An antibody Fv against a BON domain protein

The surface this antibody covers is a patch of loops, flanked by helix and strand, where lysine and arginine side chains lie among small hydrophobic residues and exposed backbone. It belongs to a BON domain-containing protein from Enterobacteriaceae. The structures and outcomes here are all computed rather than measured, so every statement about binding is a prediction.

The target sequence is: HADRHDSNEPVTDTWITTKVKADLLASSNVPGTEIKVETVNGVVSLSGTVASQAEKDKAVTTAKGIKGVTRVDAAALKVSAAAKR

The starting design is: VH: QVQLQESGPGLVKPSETLSLTCTVSGGSISSSSYDWGWIRQPPGKGLEWIGSITSSGITDYNPSLKSRVTISVDTSKNQFSLKMNSMTAADTAVYYCARLSLPPRKSPYGGNGLYFDYWGQGTLVTVSS VL: QSALTQPPSVSGAPGQRVAISCTGSSAVDFRYYTPHWYQQLPRTAPKLLIYGNNNRPSGVPDRFSGSQSGTSASLVITGLQPEDEADYFCQSRDSDNRAEVFGTGTKVTVL

Structure prediction before any mutation:
Amino acid sequence: HADRHDSNEPVTDTWITTKVKADLLASSNVPGTEIKVETVNGVVSLSGTVASQAEKDKAVTTAKGIKGVTRVDAAALKVSAAAKR
Amino acid sequence: QVQLQESGPGLVKPSETLSLTCTVSGGSISSSSYDWGWIRQPPGKGLEWIGSITSSGITDYNPSLKSRVTISVDTSKNQFSLKMNSMTAADTAVYYCARLSLPPRKSPYGGNGLYFDYWGQGTLVTVSS
Amino acid sequence: QSALTQPPSVSGAPGQRVAISCTGSSAVDFRYYTPHWYQQLPRTAPKLLIYGNNNRPSGVPDRFSGSQSGTSASLVITGLQPEDEADYFCQSRDSDNRAEVFGTGTKVTVL
Repeated sequence: HADRHDSNEPVTDTWITTKVKADLLASSNVPGTEIKVETVNGVVSLSGTVASQAEKDKAVTTAKGIKGVTRVDAAALKVSAAAKR
Repeated sequence: QVQLQESGPGLVKPSETLSLTCTVSGGSISSSSYDWGWIRQPPGKGLEWIGSITSSGITDYNPSLKSRVTISVDTSKNQFSLKMNSMTAADTAVYYCARLSLPPRKSPYGGNGLYFDYWGQGTLVTVSS
Repeated sequence: QSALTQPPSVSGAPGQRVAISCTGSSAVDFRYYTPHWYQQLPRTAPKLLIYGNNNRPSGVPDRFSGSQSGTSASLVITGLQPEDEADYFCQSRDSDNRAEVFGTGTKVTVL
């Protein structure tokens, strides 16, 4: 079963967090295990450290594509070459 | 109270670049609470979202326009801007800037998206040789 | 371009109730993003009329309200008045394309 959110069930912040985290972990272009995801009222906050701006941009783009997301706040997602894995 | 005002040329030649600026007064463009957007309306027609920029500098663009559009912010002047390359007659429209705000809560049947709570008065841009 | 579809026009006599529908394409799902509504008086910029789950900004009369059911939404005007003659637009979000989408627009005529 691929989709628990169908007919009449509200999209919760917990559902959004789970889906964003799953998509980040599935992406080969981002270090999904290094990114913390929190959601409040449809606003997804990404925090942690990634190795490049490209990884940060991909993480933001991935989160913005999730249904129920209103905004993505990535101010706490830092780019540092030392975070390479 | 927040006010937005568009400025820029009213006439642009075909293939040239449109450059518009939106000046924000009565509030700070750096506020983490708001995003900033551009919308256009061809005469007698509907509204088309062009793109938006977040307080952290993240941009989103209408896919149909993405290859030609750049939105940027100048915090020292409390302004954000639109550049649109390769203008054609089809781009003749009134261009609006607007503030995007976050709804206070989710509905029981879904979330709420950002909405445009304050708009500039609009500026007509005509593309003509 | 994703569309939110609205009837091109609706009309009513003063005092009547009119409703303006907003129907999303398959790319726009109101279960995730309930529509917002804007009023555009002739030769003016659009103005926010309804946001979220039926919230009215200060200055918008309570005869304007929003409703939704499943994949469709409506703007309802009760007690229609001559000054309500304007264009009305819904707006929502297509998360797949990360795009804000406006409806096709509805002209309200007061008879």

Binder residues are called heavy or light and are numbered sequentially along each chain, not by an antibody scheme. Residues without a chain name belong to the target.

At the start, heavy Ser32 and heavy Asp35 hold the target's Arg71, heavy Asp60 pairs with Lys64, and heavy Ile58 rests on Val60 and Ala74. Heavy CDR3 lies over Val43 and Thr70, while light Tyr32 and light Tyr33 cover the loop around Gly68. Each variant is made from the running best and compared with it.

We begin with heavy Ser32 to Asp, in CDR1, which ranks about the same. Both residues hydrogen-bond to the target's Arg71 through the backbone, and the new carboxylate forms no salt bridge. A backbone contact can be indifferent to its side chain, which probably explains the tie. We keep the starting design.

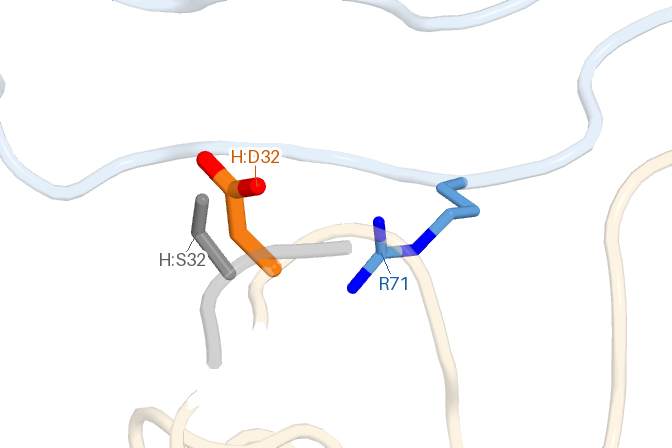
Heavy Ser32 to Asp beside the target's Arg71, with the old side chain in gray, the new one in orange and target residues in blue. Here and below, any dashes link polar atoms that lie close in one sampled model; the discussion ignores those that don't recur across predictions.

The next variant combines heavy Ser55 to Tyr, light Tyr33 to Val and light Arg93 to Trp, and is predicted to bind worse. Before the change, light Tyr33 hydrogen-bonds to the backbone of Gly68 and Val69, light Arg93 does so at Lys64, and heavy Ser55 has no lasting contact. The variant cannot be placed reliably on the target. Losing those donors is a plausible cause, but only a guess.

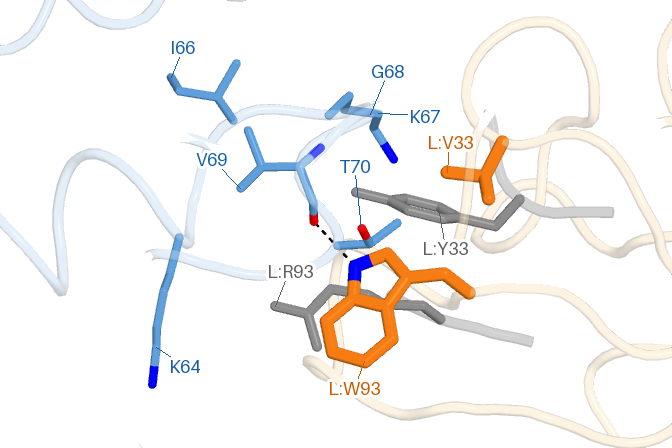
Light Tyr33 to Val and light Arg93 to Trp, with the target's Lys64 and the stretch from Ile66 to Thr70.

Light Tyr32 to Gln, together with light Glu100 to Ala, is predicted to improve binding. The tyrosine lies against the target's Val11, Lys67 and Gly68. The glutamine touches Pro10 and Gly68 and hydrogen-bonds to the backbone of Val11, a natural job for an amide facing an open loop. Light position 100 makes no stable contact either way.

The whole binder also shifts. Heavy Leu102 and heavy Pro103 reach Asn41 and light Arg31 reaches Asn8, while light Tyr33 lets go of Val69 and heavy Asp60 stops packing against Lys64. We cannot divide the credit, and both substitutions enter the running best.

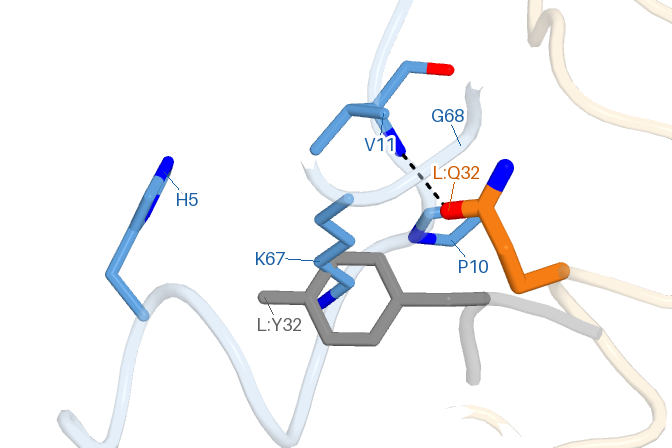
Light Tyr32 to Gln, with the target's Pro10, Val11, Lys67 and Gly68.

Heavy Gly111 to Tyr, in CDR3, ranks worse. The glycine sits just within reach of the target's Asn41, Gly42, Gly68 and Thr70, whereas the tyrosine only grazes Pro10. Elsewhere, light Arg98 loses backbone hydrogen bonds to Val69 and Thr70, and light Arg93 gains one to Thr70. The ring may not fit where the glycine sits, so glycine stays.

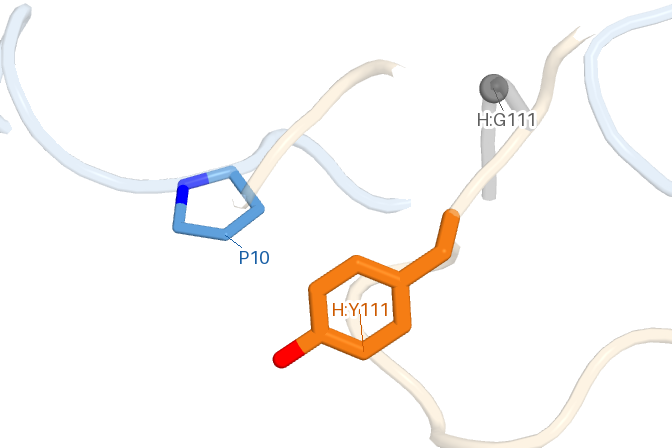
Heavy Gly111 to Tyr near the target's Pro10, with the old binder laid onto the new pose.

Pairing heavy Tyr109 to Gln with light Arg98 to Tyr is expected to hurt. Heavy position 109 meets the target's Pro10 with either side chain, though an amide offers proline less surface than a ring. Light Arg98 hydrogen-bonds to the backbone of Lys64, Val69 and Thr70, despite lying near the like charge of Lys64; tyrosine keeps only the packing against that lysine. New contacts elsewhere, including a salt bridge from light Asp29 to Lys67, apparently do not compensate. Either substitution could be responsible, and neither is kept.

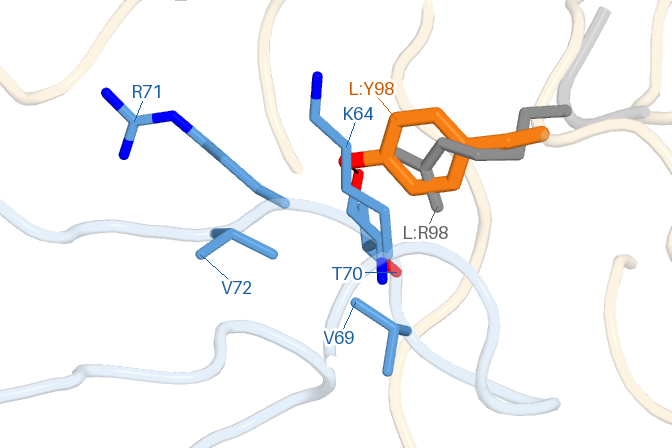
Light Arg98 to Tyr, with the target's Lys64, Val69, Thr70 and Arg71.

With light Ser95 to Asp, in CDR3, the design is expected to be a stronger binder. The serine has no persistent partner, but the aspartate lies against the target's Lys67 and forms a salt bridge with it. Light Asp29 pairs with the same lysine. This is a lone substitution, so the gain is its own, most likely from complementary charge. It joins the running best.

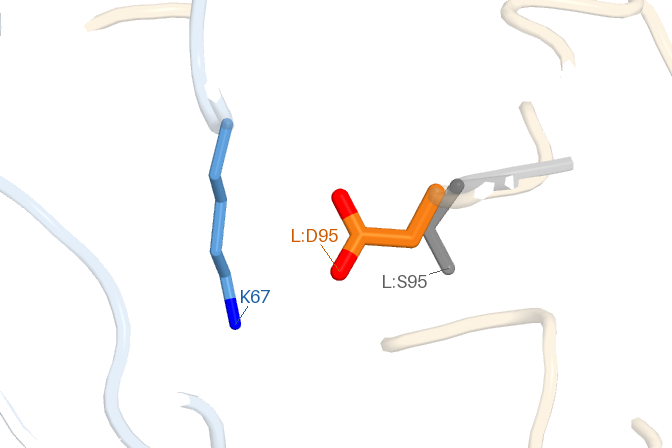
Light Ser95 to Asp beside the target's Lys67.

Now take heavy Thr54 to Gln, light Val28 to Ile and light Arg98 to Gln, which together rank better. In heavy CDR2, the threonine simply leans on the target's Arg71. The longer glutamine keeps that contact and hydrogen-bonds to both Arg71 and the backbone of Val72. Heavy Asp35 now packs against Arg71 too, although heavy Ser33 loses a backbone bond to it.

Light position 28 stays off the target. Light Gln98 gives up all of the arginine's contacts, but also removes a positive charge beside Lys64. Those hydrogen bonds are therefore dispensable in this setting, and their loss alone may not explain the earlier tyrosine variant. All three substitutions carry forward, with the credit undivided.

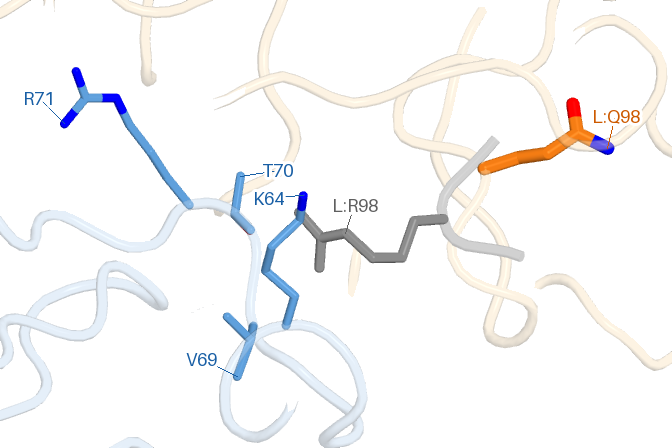
Light Arg98 to Gln, with the target's Lys64, Val69, Thr70 and Arg71.

Heavy Leu102 to Asp, heavy Gly110 to Trp and light Asp95 to Ser give a design predicted to bind far worse. The leucine's hydrophobic contact with the target's Val43 fades to a glancing one, and the serine abandons the salt bridge to Lys67. The tryptophan does settle against Asn41, which the glycine hardly reaches, but heavy Asn112 and heavy Leu114 both lose Thr70. Undoing the favorable aspartate probably accounts for some of the drop, and disturbing heavy CDR3 may add to it. We discard all three.

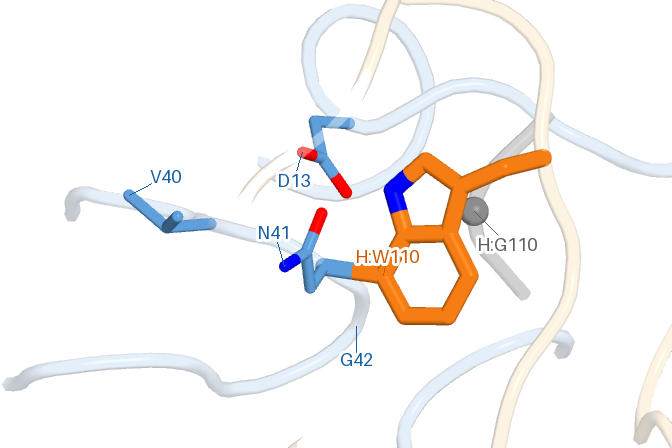
Heavy Gly110 to Trp, with the target's Asp13, Val40, Asn41 and Gly42.

Heavy Tyr34 to Glu leaves predicted binding essentially unchanged. Both side chains only brush the target's Arg71. An acid in the neighborhood of an arginine seems to offer little unless the two actually pair, and the tyrosine stays.

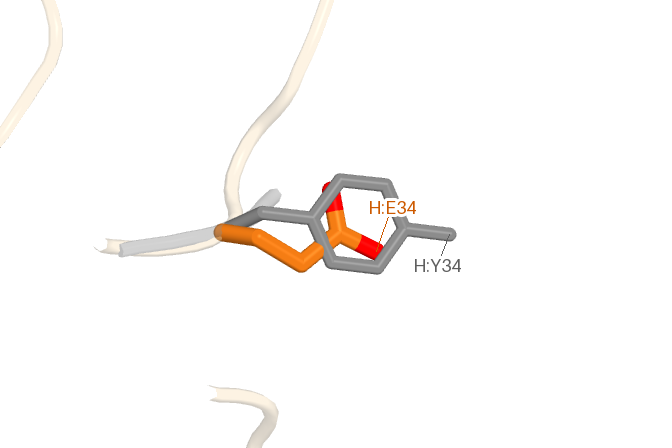
Heavy Tyr34 to Glu, with no target residue close enough to be drawn.

Light Gln98 to Asn also ranks level with the running best. The glutamine has no regular contact, and the shorter amide only skims the target's Lys64. Neither appears to contribute much directly, so we keep glutamine.

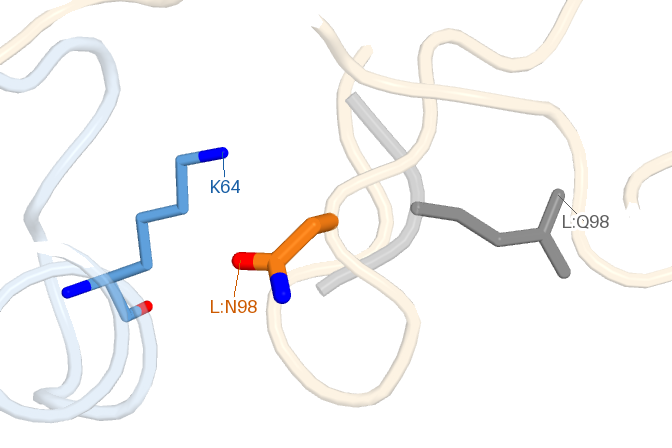
Light Gln98 to Asn near the target's Lys64.

The combination of heavy Asp35 to Tyr, heavy Pro108 to Gln and heavy Asn112 to Arg is expected to be a far weaker binder. It removes the aspartate that pairs with the target's Arg71, a proline at the fringe near Thr12, and the asparagine that makes a backbone hydrogen bond with Thr70. No trustworthy complex emerges, so there are no new contacts to read. The missing salt bridge is one suspect, and an altered CDR3 shape is another. The variant is dropped.

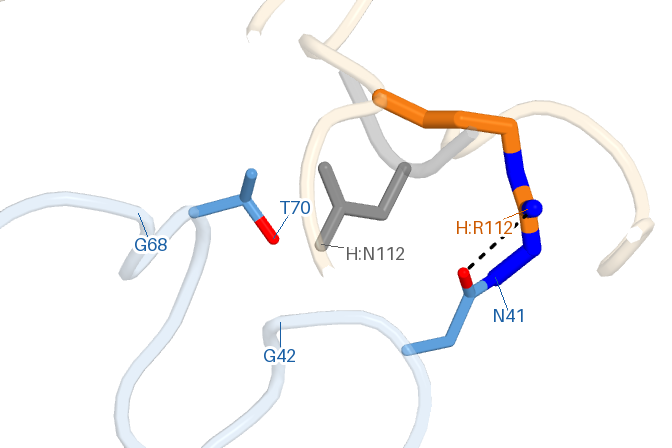
Heavy Asn112 to Arg, with the target's Asn41, Gly42, Gly68 and Thr70.

Heavy Pro103 to Gly with heavy Tyr109 to Trp is predicted to impair binding. Yet the backbone hydrogen bond from heavy position 103 to the target's Asn41 survives, and the tryptophan sits on Pro10 as the tyrosine does. The contacts do not explain this result. Glycine might loosen a loop that proline stiffens, or the larger ring might fit less well. Both original residues stay.

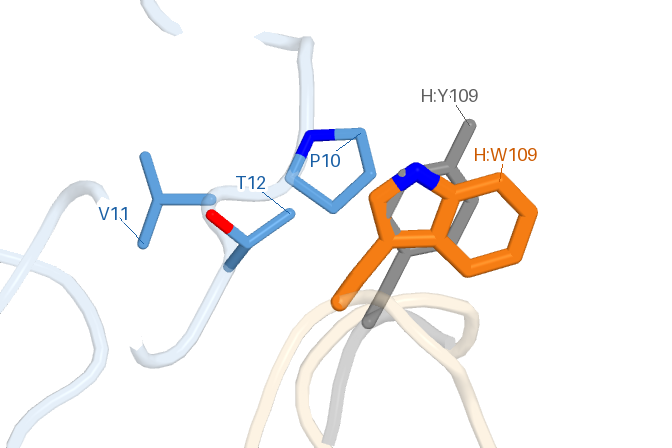
Heavy Tyr109 to Trp, with the target's Pro10, Val11 and Thr12.

Next come heavy Ser32 to Glu, heavy Ile58 to Tyr and light Arg93 to Ile, and the variant ranks far worse. The glutamate keeps the backbone bond to the target's Arg71 but brings its charge close to Asp73. The tyrosine keeps Val60, leaves Ala74, and hydrogen-bonds to Gln53 and Asp57. Light Ile93 cannot replace the arginine's hydrogen bond to the backbone of Val69. Repulsion, altered packing and a lost donor could each outweigh the new bonds, and none of the three is adopted.

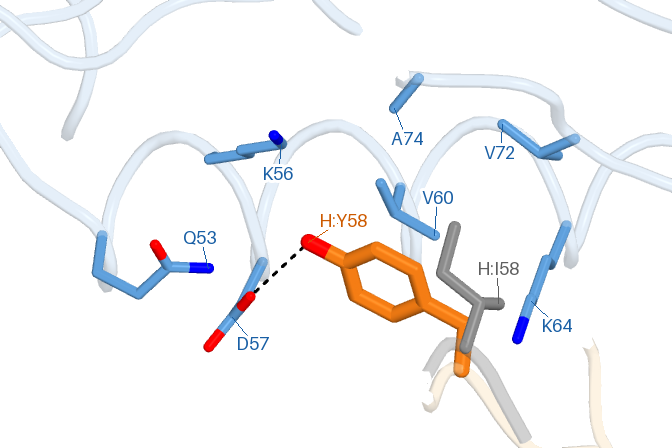
Heavy Ile58 to Tyr, with the target's Gln53, Asp57, Val60 and Ala74.

Heavy Gln54 to Tyr, heavy Ile58 to Trp and heavy Asp60 to Trp, all in CDR2, are together expected to hurt. The tyrosine still lies on the target's Arg71 but makes neither of the glutamine's hydrogen bonds. Heavy Trp58 trades Ala74 for Asp57, and heavy Trp60 packs against Lys64 and Thr70 at the price of the salt bridge. Aromatic bulk seems a poor exchange for matched polar contacts here, and the running best stands.

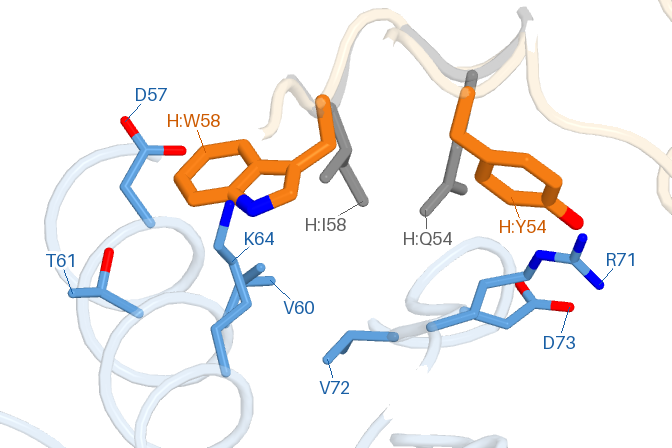
Heavy Ile58 to Trp and heavy Gln54 to Tyr, with the target's Asp57, Val60, Arg71 and Val72.

Heavy Gln54 to Tyr, this time with light Ser26 to Asp and light Tyr33 to Phe, is predicted to bind far worse. Again the hydrogen bonds to the target's Arg71 and Val72 disappear, and heavy Ser32 loses its bond to Arg71. Light position 26 gives up only a faint contact with Asn8. The phenylalanine still covers Gly68 but lacks the hydroxyl to bond with its backbone. The lost hydrogen bonds are the likeliest cause, though we cannot say which matters most. This variant is set aside.

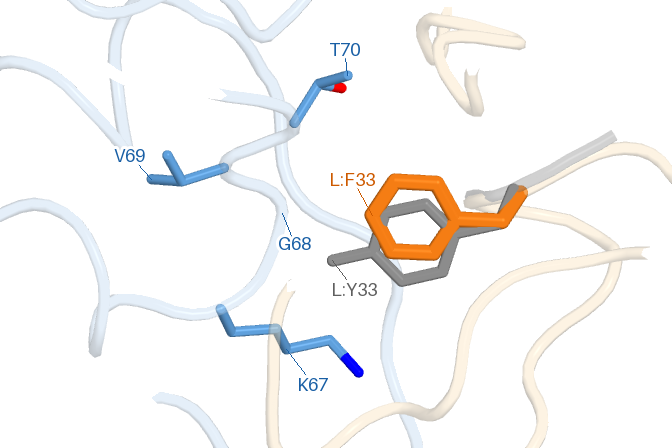
Light Tyr33 to Phe, with the target's Lys67, Gly68, Val69 and Thr70.

The best design overall therefore carries heavy Thr54 to Gln and, in the light chain, Val28 to Ile, Tyr32 to Gln, Ser95 to Asp, Arg98 to Gln and Glu100 to Ala. It is predicted to bind far better than the start, and its interface is modeled with confidence.

Its sequence is: VH: QVQLQESGPGLVKPSETLSLTCTVSGGSISSSSYDWGWIRQPPGKGLEWIGSIQSSGITDYNPSLKSRVTISVDTSKNQFSLKMNSMTAADTAVYYCARLSLPPRKSPYGGNGLYFDYWGQGTLVTVSS VL: QSALTQPPSVSGAPGQRVAISCTGSSAIDFRQYTPHWYQQLPRTAPKLLIYGNNNRPSGVPDRFSGSQSGTSASLVITGLQPEDEADYFCQSRDDDNQAAVFGTGTKVTVL

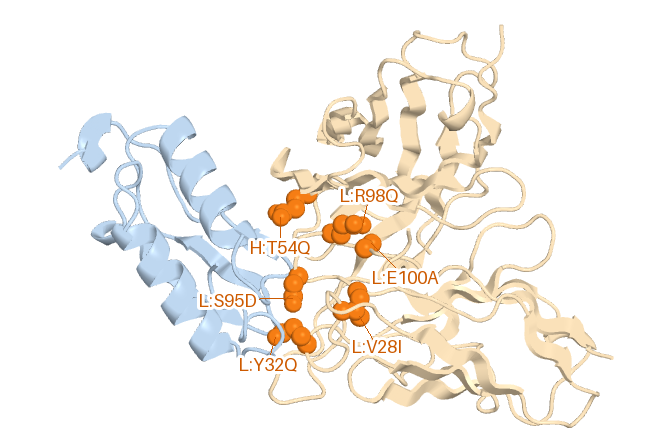
The whole final complex, with the target in pale blue, the binder in pale orange and the side chains that differ from the start as orange spheres.

So what does this target want? The predictions favor acids placed to pair directly with its basic residues: light Asp95 with Lys67, heavy Asp35 with Arg71, and heavy Asp60 with Lys64. Only the first was tested alone. They also favor side chains that hydrogen-bond to its exposed backbone: heavy Gln54 at Val72, light Gln32 at Val11, light Tyr33 at Gly68 and light Arg93 at Val69.

Around these, the favored design keeps moderate hydrophobic contacts, with heavy Ile58 on Val60 and Ala74, heavy Leu102 on Val43, heavy Leu114 on Thr70 and heavy Tyr109 on Pro10. Heavy Pro103 and heavy Asn112 supply backbone hydrogen bonds at Asn41 and Thr70, and heavy Arg105 pairs with Asp13. A neutral amide suffices at light position 98.

The predictions argue against tyrosine at heavy position 111 and, from combined substitutions only, against crowding heavy CDR2 with aromatics or stripping away the hydrogen-bond donors. Acids that find no partner bring no predicted gain.